Researcher: The site on this acyl carrier protein from Cohaesibacter mixes exposed hydrophobic side chains with many acidic ones. How does a binder cover the first kind without stranding the charges of the second? Ours is a 94-residue minibinder.

Target sequence: MTELNDISLEALIRWMKLHLATVLGEPVEQIATDACLSDFDLDSIDAVTMAFEMEERFGIPVNPETFMEGDLQIGQIAATISQG

Starting binder sequence: SNADEDEFEETLEELYEEHAEQAEEIIDEAKSPRTKRRAEFYFELMYRFYERVKERPEYRELFDDEDDFLEYAERIFRKFIKYNRRLVAEEESQ

A model of the two together, with the target as the first chain:
């Protein structure tokens, strides 16, 4: 039986970049893994909706407050989520 | 064209209002002031999301189809409700 929740750090990072590119209207290649969410002028609405979409997409619990910490980089957030 | 825009905005408003009623019911069910305040915070964010997508047509342009956008907005509203229910349920299990 194929495992349904084979979630890797790279998959989380890729999804985050694609999601941010969509929301910001920017090319995905402009979004670096070491970028902080605060670098994109995101507010609490953007943070919470991103967490909700990630939880639905990957089927894992995602605390929306993790995305509200503006000092964290995309890769750090993905690492936190992949450990939980 | 204007009639289509009015129907889109009316549909979006109806979706928001349906979920706003649910959010109010959930907030009334919260037993502690702390949980009630947290649920109210996320209810306010849901309202601000609704206002943002209503007032910024570029959000709709991220989707090729207005129906796809309405499905996206409704999904976000449902997630706000699900999270509010989780907040209240977790309080009751403590």
């Amino acid at each position: 039986m194929t495992e349904l929740n084979d979630i890797s750090l790279e998959a989380l990072i890729r999804w985050m970049k694609l999601h941010l590119a969509t929301v910001l209207g920017e090319p995905v290649e402009q979004i670096a893994t070491d970028a902080c969410l605060s670098d994109f002028d995101l507010d609490s609405i953007d943070a919470v909706t991103m967490a909700f979409e990630m939880e639905e997409r990957f089927g894992i619990p995602v605390n929306p407050e993790t995305f509200m910490e503006g000092d964290l980089q995309i890769g750090q957030i993905a690492a936190t989520i992949s450990q939980g | 064209s204007n009639a289509d825009e009015d129907e889109f905005e009316e549909t979006l408003e109806e979706l928001y209002e349906e979920h706003a009623e649910q959010a109010e019911e959930i907030i009334d069910e919260a037993k502690s002031p702390r949980t009630k305040r947290r649920a109210e915070f996320y209810f306010e964010l849901m309202y601000r999301f609704y206002e943002r997508v209503k007032e910024r047509p570029e959000y709709r342009e991220l989707f090729d189809d207005e129906d796809d956008f309405l499905e996206y907005a409704e999904r976000i509203f449902r997630k706000f409700i699900k999270y509010n229910r989780r907040l209240v349920a977790e309080e009751e299990s403590q």

Modeller: Every structure and binding effect here is a prediction, with no binder made or measured. Helices 2 and 4 of the binder form most of the starting interface.

Researcher: Take R75N with F80W, both in helix 4. R75 forms salt bridges with target E53 and E56, and F80 rests on target V48 and F52.

Modeller: That mutant is predicted to bind much more weakly, and it has no reliable bound structure. Asparagine gives up the charge pairing and tryptophan may crowd the hydrophobic patch, but the two effects cannot be separated.

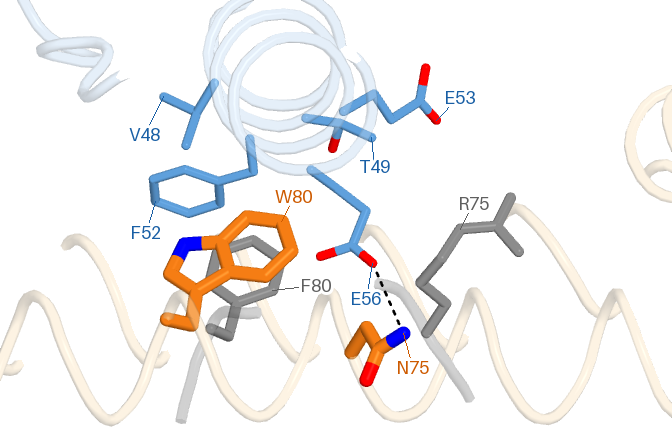
R75N and F80W near target V48, F52, E53 and E56, with old side chains gray, new ones orange and target residues blue. Throughout, dashed lines are the polar contacts of just the one model drawn; the description keeps to bonds found in a majority of the models.

Researcher: What about I76N and K79Y? In helix 4, I76 lies against target T49 and E53, while K79 touches target F52 and pairs with E56.

Modeller: Predicted affinity decreases sharply, and the binder's placement becomes uncertain. Burying a polar amide at 76 could be costly, as could fitting a ring at 79.

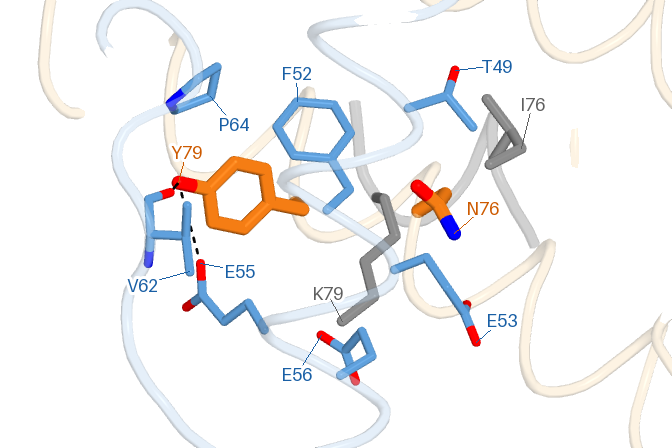
I76N and K79Y beside target T49, F52, E53 and E56.

Researcher: Suppose we combine R52K, K82R and Y83W. R52, in helix 2, bridges target D43 and D46 and touches I45. In helix 4, K82 grazes target E55, and Y83 covers target F52 and P64.

Modeller: It scores below the starting design, with no dependable docking. The charges are preserved, so shape may matter: lysine lacks arginine's broad hydrogen-bonding head, and tryptophan needs more room than tyrosine.

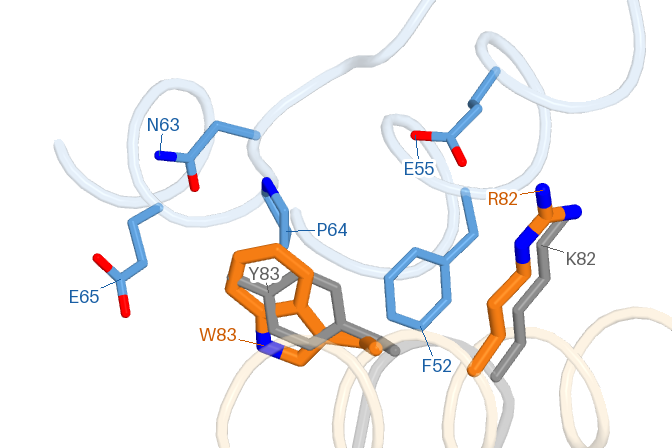
K82R and Y83W with target F52, E55 and P64.

Researcher: And R38K, R52E and R75Y? R38, in helix 2, pairs with target E65, and the other two arginines hold the salt bridges already described.

Modeller: Together they are expected to hurt badly, and no convincing complex emerges. Glutamate at 52 would face target D43 and D46, so repulsion is plausible, though the other substitutions may contribute.

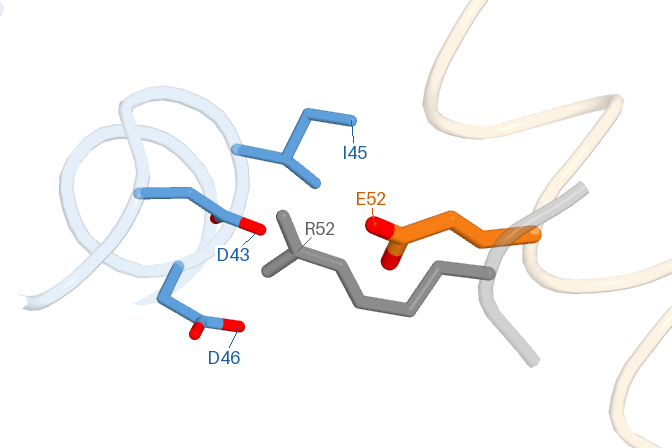
R52E next to target D43, I45 and D46.

Researcher: What does R48G do alone? That helix 2 arginine leans on target I45.

Modeller: Predicted affinity is essentially unchanged. Glycine hardly reaches I45, while binder Y42 picks up target M68. The arginine appears dispensable, but the starting design remains the running best.

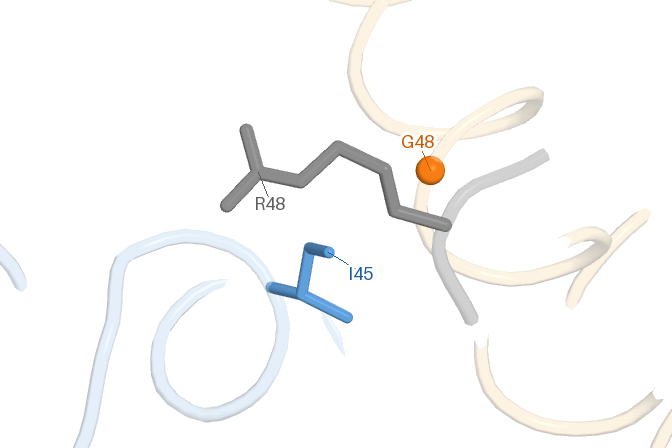
R48G beside target I45.

Researcher: Consider K79N, replacing the lysine that lies on target F52 and forms a salt bridge with E56.

Modeller: This mutant is predicted to bind much more tightly and becomes the running best. N79 still touches both residues and now hydrogen-bonds to E56, while binder Y42 trades target V48 for M68. Perhaps a short amide holds the acid with less loss of flexibility than a long lysine.

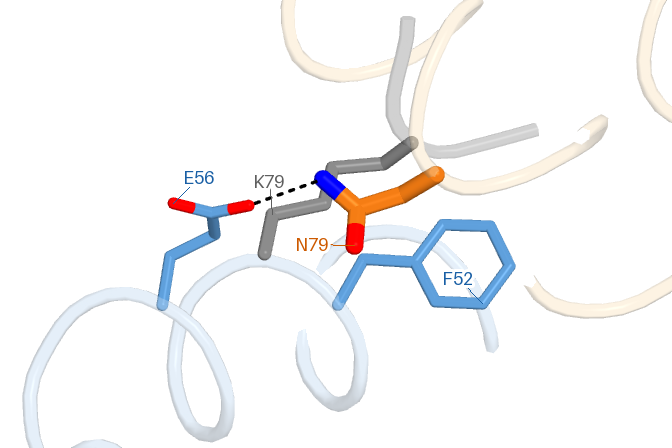
K79N with target F52 and E56.

Researcher: On that background, how does Y83F fare? The tyrosine ring sits on target F52 and P64.

Modeller: It scores about level with the running best and is not kept. Phenylalanine makes the same contacts, although binder N79 loses its packing against target E56. The hydroxyl seems to add little.

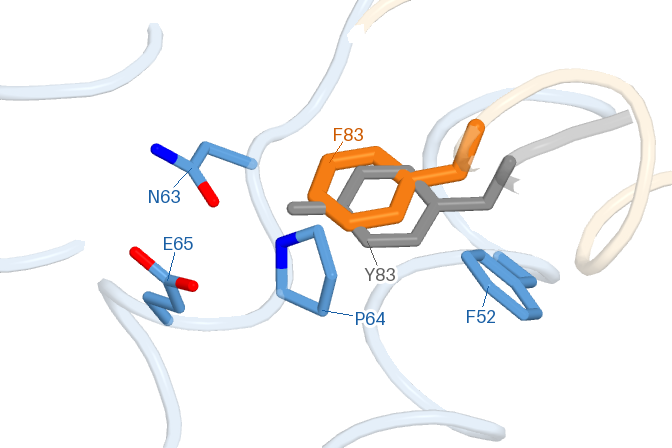
Y83F among target F52, N63, P64 and E65.

Researcher: Try Y72N with N79Q. Y72, in helix 4, rests against target E53, and N79 has its contacts with target F52 and E56.

Modeller: Predicted affinity falls steeply, and the binding geometry is unresolved. Losing the ring at 72 could be responsible, or glutamine's extra carbon could misplace the amide.

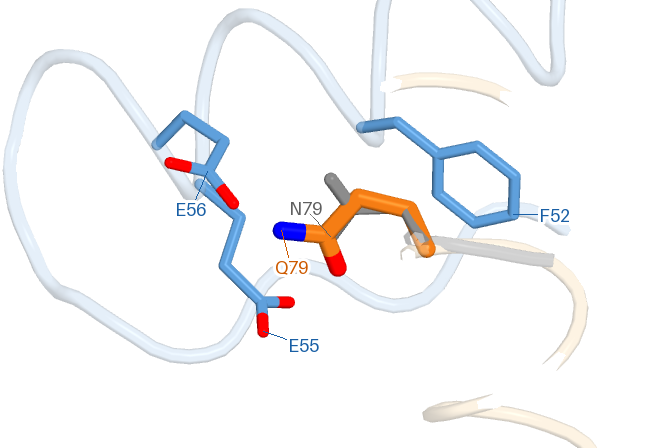
N79Q, overlaid on the earlier design's pose, with target F52, E55 and E56.

Researcher: And N79E by itself, changing the amide that hydrogen-bonds to target E56?

Modeller: It is predicted to bind more weakly. E79 still touches target F52 but brings negative charge close to E55 and E56, and binder Y72 and I76 lose contact with target E53. Repulsion probably unsettles this stretch of the helix.

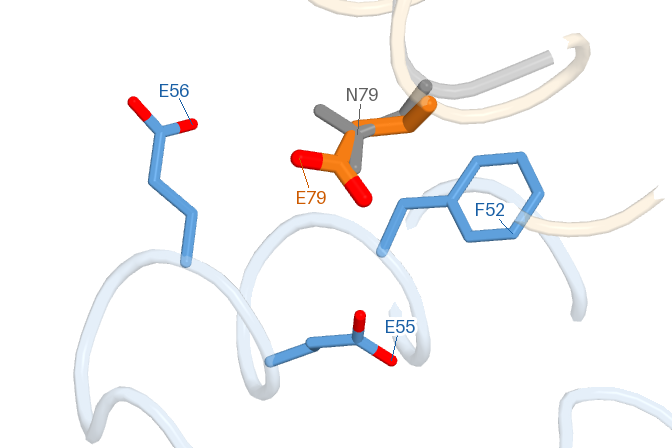
N79E near target F52, E55 and E56.

Researcher: What about F80V with Y83T? Both rings meet target F52, with F80 also on V48 and Y83 on P64.

Modeller: The pair scores far below the running best and yields no trustworthy arrangement. These short, branched side chains probably leave the hydrophobic patch uncovered, and both suit helices less well.

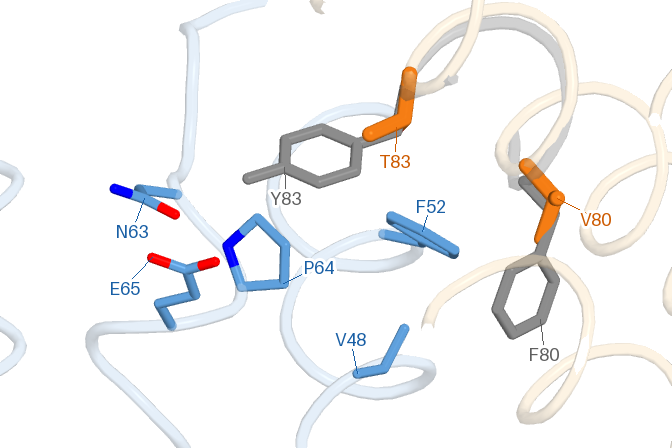
F80V and Y83T, superimposed on the earlier design's pose, with target V48, F52 and P64.

Researcher: Now pair R48G with Y59H. R48 contacts target I45, and Y59, in helix 3, only brushes target D46.

Modeller: Predicted affinity increases, so both substitutions join the running best. G48 scarcely touches I45, and H59 has no consistent target partner, so the contacts do not explain the gain. R48G alone was neutral, which hints at Y59H or the combination, but that was before K79N.

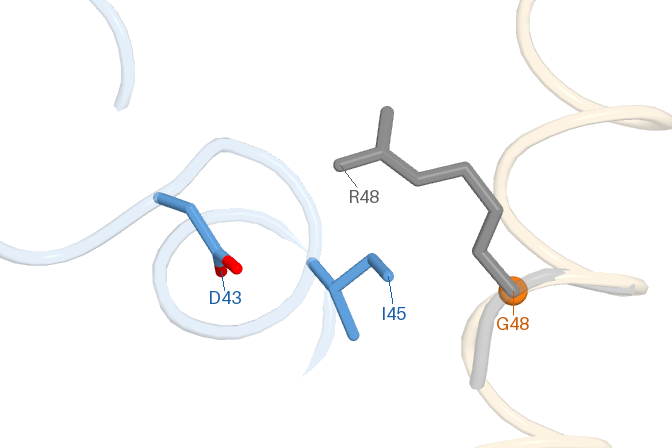
R48G near target D43 and I45.

Researcher: Take R75N, N79L and Y83I. At this point R75 pairs with target E53 and lies on E56, N79 meets target F52 and E56, and Y83 covers target F52 and P64 while hydrogen-bonding to N63.

Modeller: Much weaker binding is predicted, without a credible bound position. The mutant gives up a charge, a hydrogen-bonding amide and an aromatic ring at once, and any of those losses could matter.

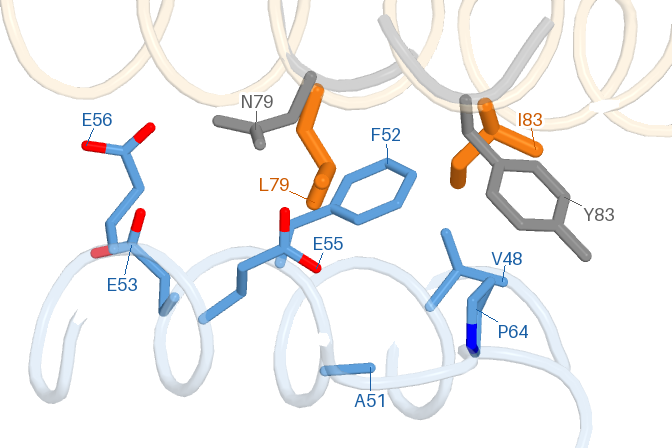
N79L and Y83I, placed on the earlier design's pose, with target F52, E56 and P64.

Researcher: How about Y42F, L62K and Y83F? Y42, in helix 2, touches target P64 and M68 and hydrogen-bonds to E65. L62, in a loop, skims target T22, and Y83 sits on target F52 and P64, bonded to N63.

Modeller: These are expected to help, and all three enter the running best. F42 nestles against target V48, P64, E65 and M68, F83 meets F52, P64 and E65, and K62 only grazes T22 and V23. Without their hydroxyls the rings may settle more snugly, offsetting the lost hydrogen bonds. Still, Y83F alone was neutral earlier, and no single substitution can claim the gain.

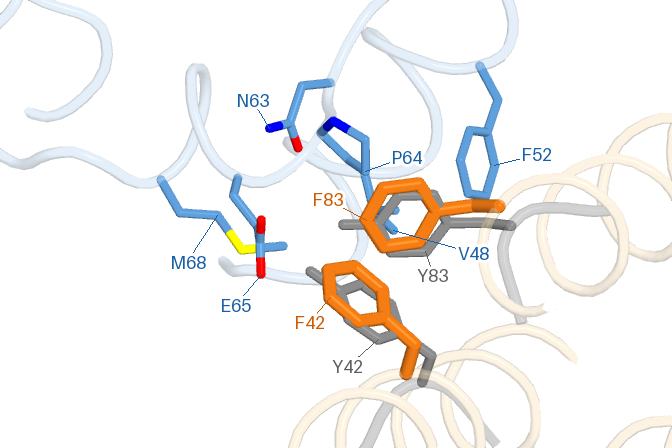
Y42F and Y83F with target V48, F52, P64, E65 and M68.

Researcher: Consider F42Y, R75E and F80L. F42 has the contacts you just listed, R75 now simply lies on target E56, and F80 covers target V48 and F52.

Modeller: The mutant scores far below the running best, and its docking is uncertain. Glutamate at 75 would add an acid to an acidic neighborhood, while leucine at 80 offers less surface. Either might be costly, as might the restored hydroxyl.

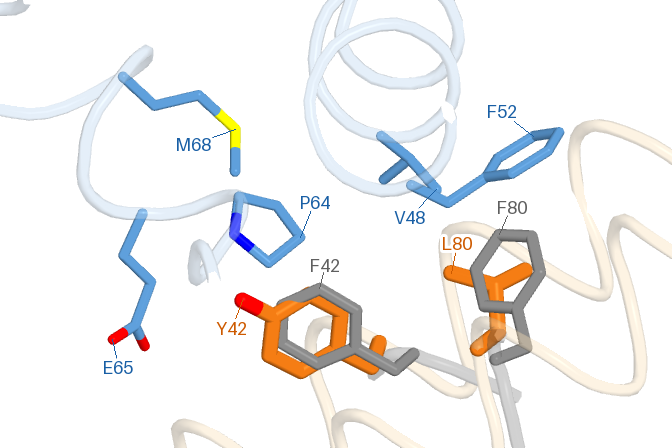
F42Y and F80L around target V48, F52, P64 and M68.

Researcher: What happens with L45N and R75I? L45, in helix 2, presses on target S44, and R75 on target E56.

Modeller: Predicted affinity drops heavily, with no well-defined complex. Asparagine may be too polar for the leucine's place, and isoleucine cannot complement nearby acids. Every mutant replacing R75 has fared poorly, but each carried other substitutions.

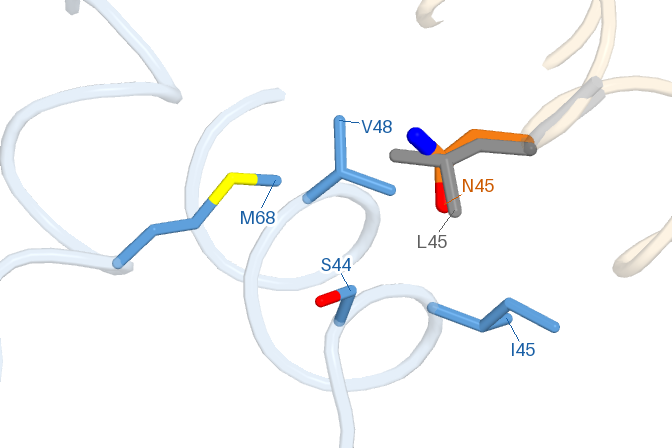
L45N, laid over the earlier design's pose, with target S44, I45, V48 and M68.

Researcher: And F80L alone, exchanging the ring on target V48 and F52 for a leucine?

Modeller: It is expected to hurt greatly. L80 keeps F52 but loses V48. Binder F42, F49 and R52 also lose their packing on target V48, T49 and I45, respectively. New contacts from binder F83 to target N63, and from binder R86 to the backbone of target V62, do not compensate. The ring at 80 seems to seat helix 2 as well as its own helix.

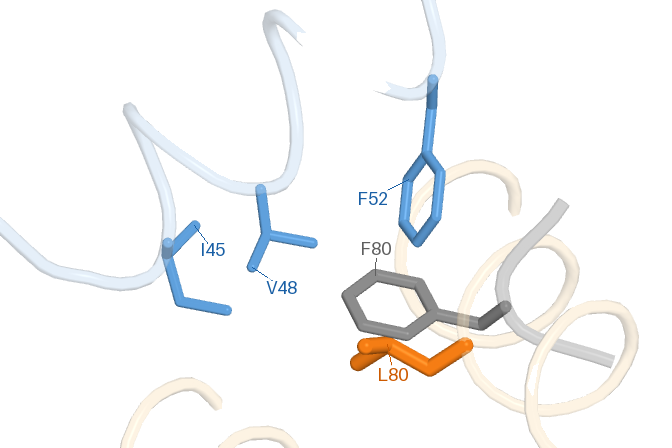
F80L with target I45, V48 and F52.

Researcher: Take F41N, F42Y and R52N, all in helix 2. F41 rests on target M68, F42 spans target V48, P64, E65 and M68, and R52 bridges target D43 and D46 while touching I45.

Modeller: This one is predicted to bind far more weakly. N41 has no stable partner, Y42 regains its hydrogen bond to target E65 but leaves M68, and N52 merely brushes target I45. Binder R78 gains a salt bridge to target E56, while binder I76 and F83 lose target F52 and E65, respectively. Uncovering M68 and abandoning the aspartates are both plausible causes.

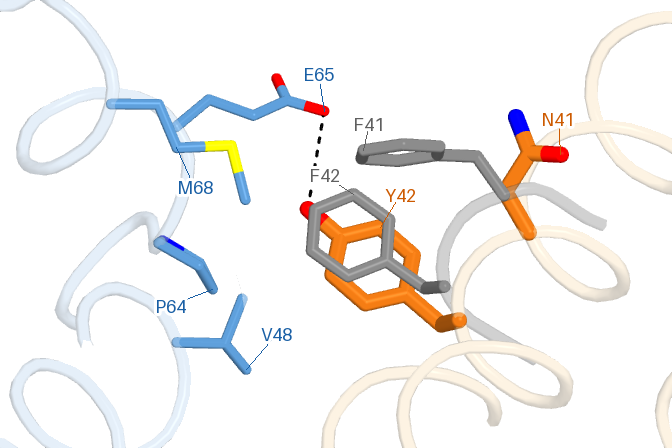
F41N and F42Y near target V48, P64, E65 and M68.

Researcher: Which design comes out best overall?

Modeller: The one carrying Y42F, R48G, Y59H, L62K, K79N and Y83F. It scores far above the start, and its interface is confidently predicted.

Final binder sequence: SNADEDEFEETLEELYEEHAEQAEEIIDEAKSPRTKRRAEFFFELMYGFYERVKERPEHREKFDDEDDFLEYAERIFRNFIKFNRRLVAEEESQ

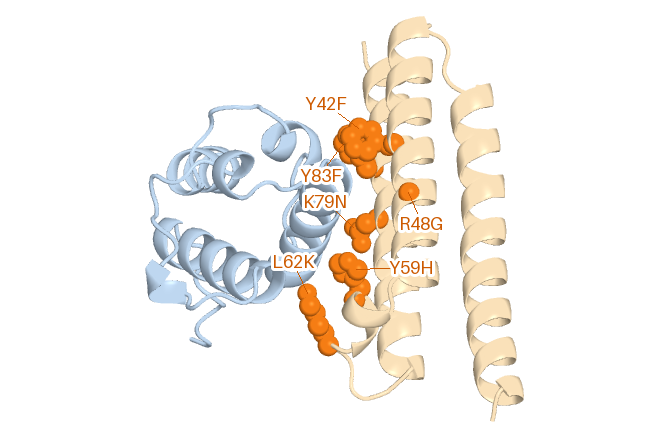
The final complex, with the target pale blue, the binder pale orange and side chains that differ from the start as orange spheres.

Researcher: So what does this target want from a binder?

Modeller: The predictions favor a hydrophobic center with polar partners around it. Binder F80 covers target V48 and F52, flanked by aromatic rings at 42 and 83, with phenylalanine or tyrosine tolerated at 83. Binder F41, L45, F49, Y72 and I76 extend the packing, although none was changed alone.

At 79, beside target E56, a short neutral hydrogen-bond donor is favored over lysine or glutamate. Around the rim, the best design pairs binder R38 with target E65, R52 with target D43 and D46, and K82 and R86 with target E55, and it keeps R75 against target E56. Binder position 48 needs no side chain.

The predictions argue against shrinking the ring at 80 or placing an acid at 79. Less certainly, because those substitutions came in groups, they disfavor small polar residues in the hydrophobic center and the removal or reversal of the charges at 52 and 75.